Swaps in a minibinder against an HTH marR-type domain-containing protein

Target, an HTH marR-type domain-containing protein: MPITLERYGLYMQTALGDGEDGRRELELALGERINALVSATRALSERSAAHFHAELQPAAFHIARWLYAFGPARPSVIAEAVGMDRSSTSTLIAKMRSLGLLDSSPAPDDRRSIIVQLSEQGRQRVAATLQERGKEFYTRTQDWSNDDLARLTELLGRLTSDRFI

Starting binder: MTKEEIKKARKLFKELREKFAKAQLEKMSAEEAHKEMRKILKEAMKDPDFKKFAPYFFKNGFFDYFFFLYFNLKENNKQ

Co-folded model of the target and the binder:
Amino acid sequence: MPITLERYGLYMQTALGDGEDGRRELELALGERINALVSATRALSERSAAHFHAELQPAAFHIARWLYAFGPARPSVIAEAVGMDRSSTSTLIAKMRSLGLLDSSPAPDDRRSIIVQLSEQGRQRVAATLQERGKEFYTRTQDWSNDDLARLTELLGRLTSDRFI
Amino acid sequence: MTKEEIKKARKLFKELREKFAKAQLEKMSAEEAHKEMRKILKEAMKDPDFKKFAPYFFKNGFFDYFFFLYFNLKENNKQ
Repeated sequence: MPITLERYGLYMQTALGDGEDGRRELELALGERINALVSATRALSERSAAHFHAELQPAAFHIARWLYAFGPARPSVIAEAVGMDRSSTSTLIAKMRSLGLLDSSPAPDDRRSIIVQLSEQGRQRVAATLQERGKEFYTRTQDWSNDDLARLTELLGRLTSDRFI
Repeated sequence: MTKEEIKKARKLFKELREKFAKAQLEKMSAEEAHKEMRKILKEAMKDPDFKKFAPYFFKNGFFDYFFFLYFNLKENNKQ
């Protein structure tokens, strides 16, 4: 016999104790899971940066993955995209060039400015790192039903609807 | 970002996801798929609203999922 809405409501109340205490317990559990997700995401980002290059600061990976996604760019565009000041960005780009990860060339219409791009080595390192990063999330949801994927996506969207920073 | 800007950004991102799904990247070599993904992103950057929101999506790692999906499709295409 299918569970009616009234019967389901009684089940949830019984399983979770008093209504107000049950709600509070669910809110605490949600908070715990959100904190765990944030910690796991931060740890994954740190491992990804280290996988990309063990001796460069994490921003190097962010520079490389921006260029991987959007192609060649001026240093000022890169700085804005990764949230770094221009001086630090220029210094890191120079270091990445010395390691063979980036190339630069004069801008087509302005010889005094440069265009930065991934070298073939840099491209291969980004691709390898993104593949490793992606495997962790993909394998965790690989056996989920489409309904579960769709539902979690919807709920996270509602949870984050006013936070894009 | 205002609530209206966030809603607009989510719509633009949904349209981008749909373009990637339609591109049939699993039928391409790894290099061709990467070039196609970059082409789609470059075209999206021509929209001033998408260009405004792209850094927010980038900082959150959102574009990394598109490349992740592509690499998994590539592994399946080795069969």

All structures and outcomes here are model predictions, and none comes from an experiment.

How does a candidate with I6Q+F68Y, in the binder's first and fourth helices, compare with the start? The pair is predicted to be tolerated without gain, so the start remains the incumbent, the best design so far. Binder I6 rests against target D162, which glutamine only grazes. Binder F68 meets target G134, and tyrosine adds contact with target L130 and a hydrogen bond to R133.

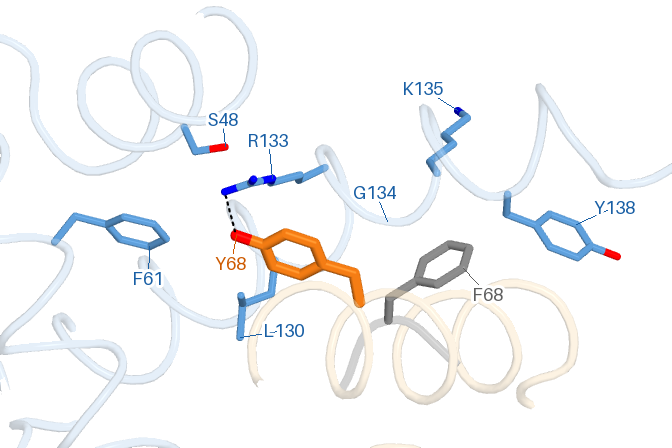
Binder swap F68Y, old side chain gray and new orange, with target residues including L130, R133 and G134 in blue. Throughout, dashed lines are the polar contacts of just the one model drawn; the text follows the consensus of the predictions, so the two can differ.

What does F63H+F67L do in the fourth helix? This candidate ranks level with the incumbent. Histidine gives up binder F63's contact with target F70. Leucine loses target A69 but still reaches Y68 and L130, which may preserve enough hydrophobic packing.

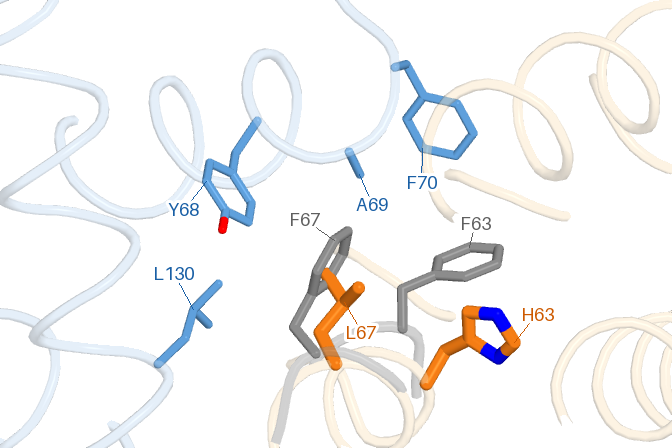
Binder swaps F63H+F67L beside target Y68, A69, F70 and L130.

Does E31D, shortening an acidic side chain in the second helix, matter? The calculation is indifferent. Glutamate has no stable partner on the target, whereas aspartate forms a salt bridge with target R123. Elsewhere, binder F68 loses touch with target G134.

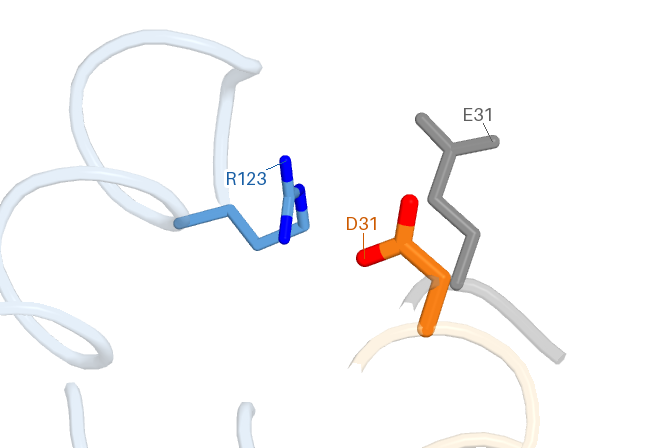
Binder swap E31D with target R123.

What happens when F67Y adds a hydroxyl in the fourth helix? The swap is predicted to be neutral. Both rings lie against target Y68, A69 and L130, and the hydroxyl brings no new contact.

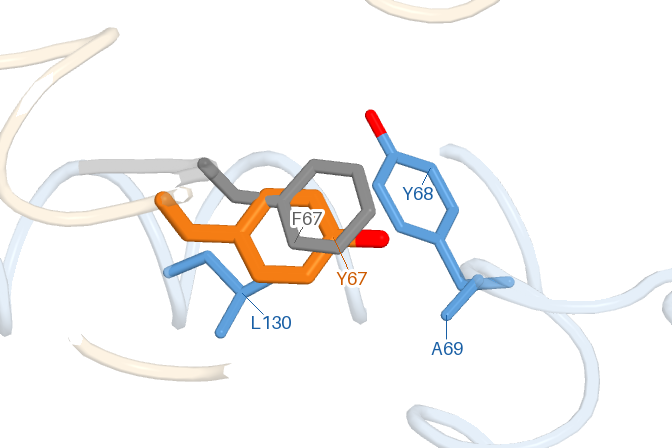
Binder swap F67Y with target Y68, A69 and L130.

How does E75Q, removing a charge late in that helix, fare? It ranks about the same. Glutamate's hydrogen bond to target Q131 disappears and glutamine merely brushes target K135, suggesting that the bond contributes little.

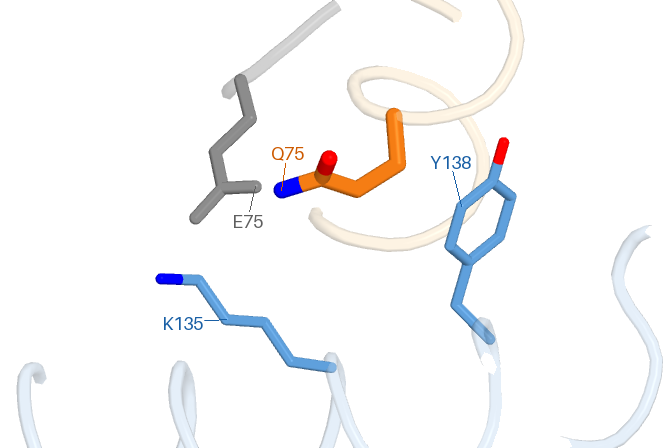
Binder swap E75Q near target K135 and Y138, with the old binder superimposed on the new pose.

What comes of M1W, in the loop that begins the binder? Predicted binding is essentially unchanged. Methionine makes no lasting contact, while tryptophan leans on target F164. Packing at a potentially mobile chain end may be worth little.

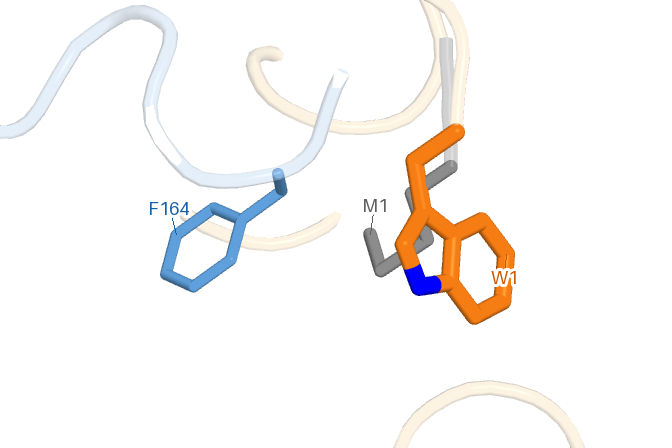
Binder swap M1W with target F164.

What if E75R reverses a charge in the fourth helix? The candidate is neither favored nor disfavored. The hydrogen bond to target Q131 is lost again, and arginine finds no regular partner. With negative, neutral and positive side chains ranking alike, charge seems unimportant here.

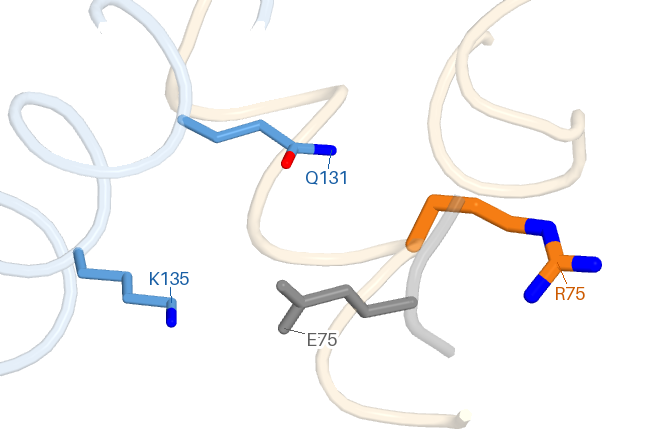
Binder swap E75R near target Q131 and K135.

Where does F57I+F71M, in the third and fourth helices, rank? It comes out alongside the incumbent. Isoleucine reaches target F164 and I165, where binder F57 has no settled contact, and the binder's first helix gains contacts with target R163 and F164. Methionine, however, loses binder F71's packing against target Q131 and only skims target Y68. Gains and losses may cancel.

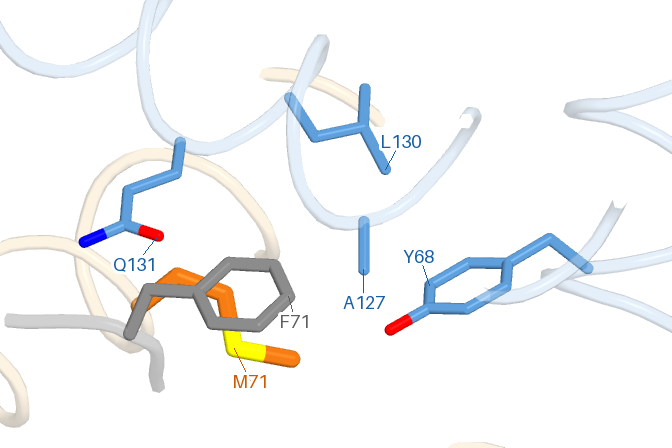
Binder swap F71M among target Y68, A127, L130 and Q131.

What is the effect of N72Y, placing another ring in the fourth helix? It is predicted to be tolerated, with no advantage. Tyrosine sits against target Y138 as asparagine does, gaining no further partner despite its size.

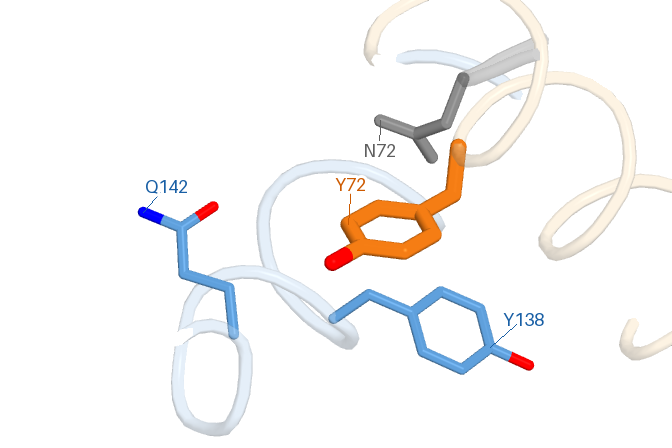
Binder swap N72Y with target Y138 and Q142.

Does I6N, a polar swap in the first helix, shift the ranking? It hardly moves, and the start is still the incumbent. Isoleucine's packing against target D162 gives way to glancing contact with target T160 and R163, so that packing appears dispensable.

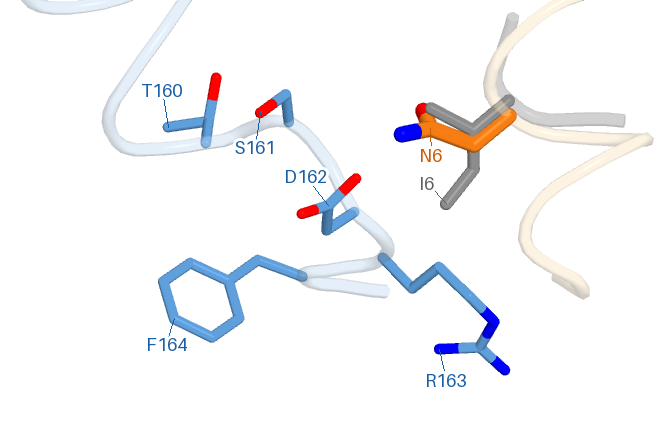
Binder swap I6N beside the target stretch from T160 to F164.

How does F68S+N72Y, on neighboring turns of the fourth helix, perform? This candidate is predicted to bind far better and becomes the incumbent. Binder F68's packing against target G134 is replaced by a serine hydrogen bond to the backbone of target L130. Binder Y72 now covers target G134 and T139 as well as Y138, and hydrogen-bonds to Q142. Binder I6 and R10 also engage target R163, and binder R38 bonds to the backbone of target L67.

Since N72Y alone is neutral, removing the bulky neighbor may let the tyrosine settle against the target helix. F68S is never tried alone, so its own share is unknown.

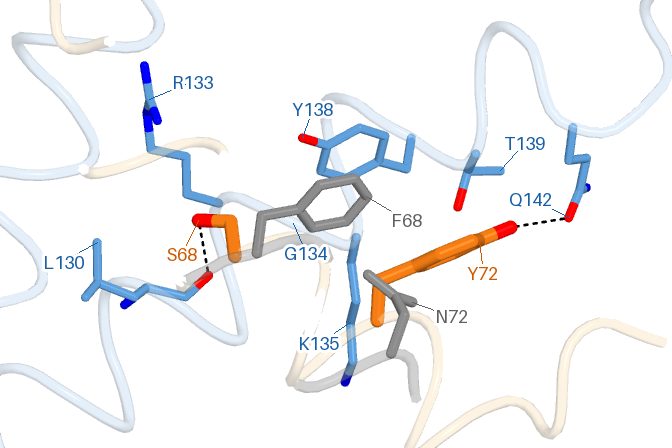
Binder swaps F68S+N72Y with target residues including L130, G134, Y138, T139 and Q142.

What does F58H, in the third helix, do to this incumbent? The swap is favored by the calculation and carried forward. Phenylalanine touches target H62, R65, W66, A81 and V82. Histidine keeps the packing against target R65 and W66 and the main-chain hydrogen bond to R65, while adding a bond to the backbone of target H62. A smaller ring that satisfies a backbone polar group may suit this site better than broader packing. Elsewhere, binder K3 meets target D162, while some contacts with target R163 and F164 lapse.

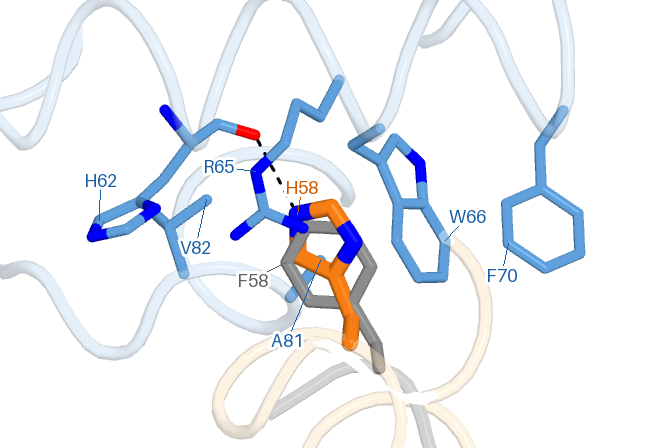
Binder swap F58H among target H62, R65, W66, F70, A81 and V82.

How does Y65L, trading a ring for a branched side chain in the fourth helix, compare? It ranks higher and joins the incumbent. Both residues lie against target F137 and hydrogen-bond through their backbone to target Y138, so local contacts do not explain the gain. Farther away, binder K3 gains a salt bridge to target D162, while binder I6 and F62 lose contact with target R163 and I165, respectively.

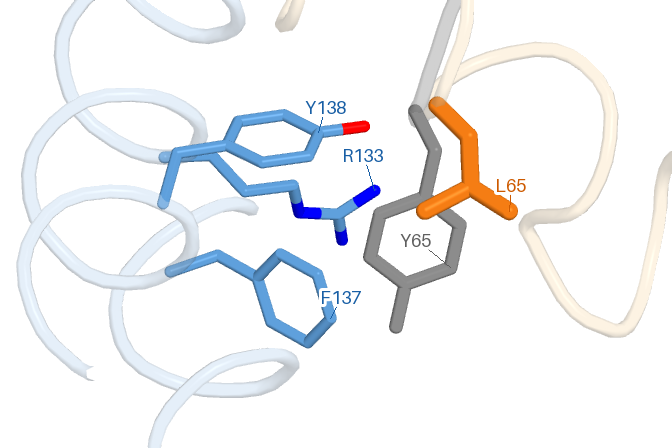
Binder swap Y65L with target R133, F137 and Y138.

What follows from F67Q, putting an amide in the fourth helix? The swap is predicted to be severely damaging and is dropped. Phenylalanine spans target Y68, A69 and L130, but glutamine retains only L130. The salt bridge from binder K3 to target D162 also goes, although binder A54 gains contact with target W66. Tyrosine and leucine (the latter alongside F63H) are tolerated here in the starting design and both reach target Y68, so this site probably needs hydrophobic bulk, aromatic or otherwise.

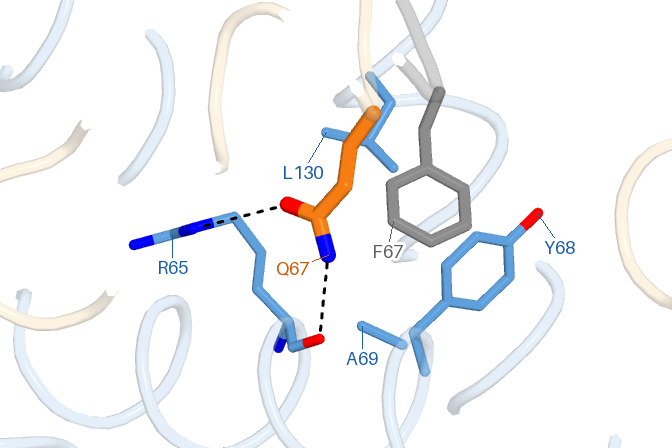
Binder swap F67Q with target R65, Y68, A69 and L130.

Does K3R+R10K, exchanging basic residues in the first helix, make a difference? The candidate ranks about even, so the incumbent stays. Binder R3 loses the salt bridge to target D162 and sits near the similarly charged target R163. Binder K10 keeps the hydrogen bonds to target T160 but lets go of G157 and S161, suggesting some latitude at this end of the interface.

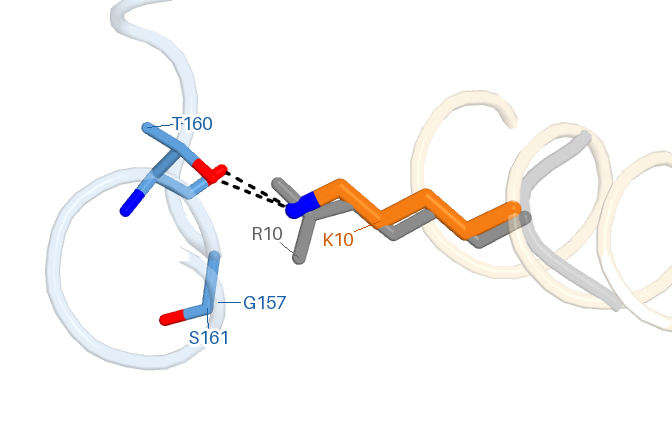
Binder swap R10K with target G157, T160 and S161.

The best design overall carries F58H+Y65L+F68S+N72Y and is predicted to bind far better than the start: MTKEEIKKARKLFKELREKFAKAQLEKMSAEEAHKEMRKILKEAMKDPDFKKFAPYFHKNGFFDLFFSLYFYLKENNKQ

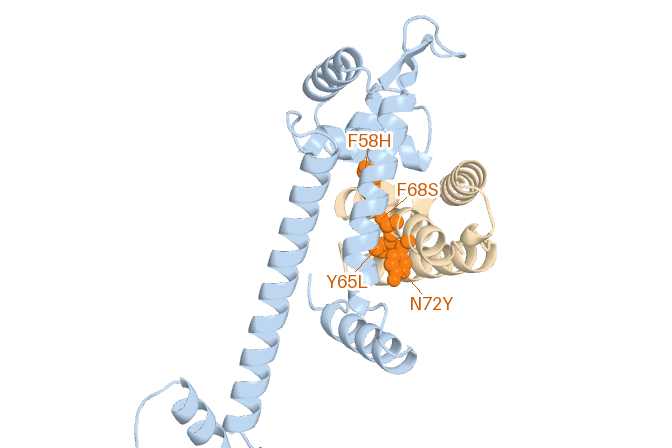
The whole final complex, with the target pale blue, the binder pale orange and side chains changed from the start as orange spheres.

The predictions favor an interface built around the binder's fourth helix. They call for a sizable hydrophobic side chain at binder position 67, against target Y68 and L130, and prefer leucine to tyrosine at binder position 65, against target F137. The largest gain pairs a small, polar binder S68 with an aromatic binder Y72, hydrogen-bonding to the target's L130 backbone and Q142. In the third helix, they prefer binder H58, a ring that can both pack and hydrogen-bond.

Binder H34, R38, L41, M45 and D64, the last forming salt bridges with target R65 and R133, also line the modelled interface but are untested. The swaps tried at binder positions 1, 3, 6, 10, 31 and 75 make little difference. What the predictions most clearly advise against is a polar amide at binder position 67 that leaves target Y68 without that hydrophobic partner.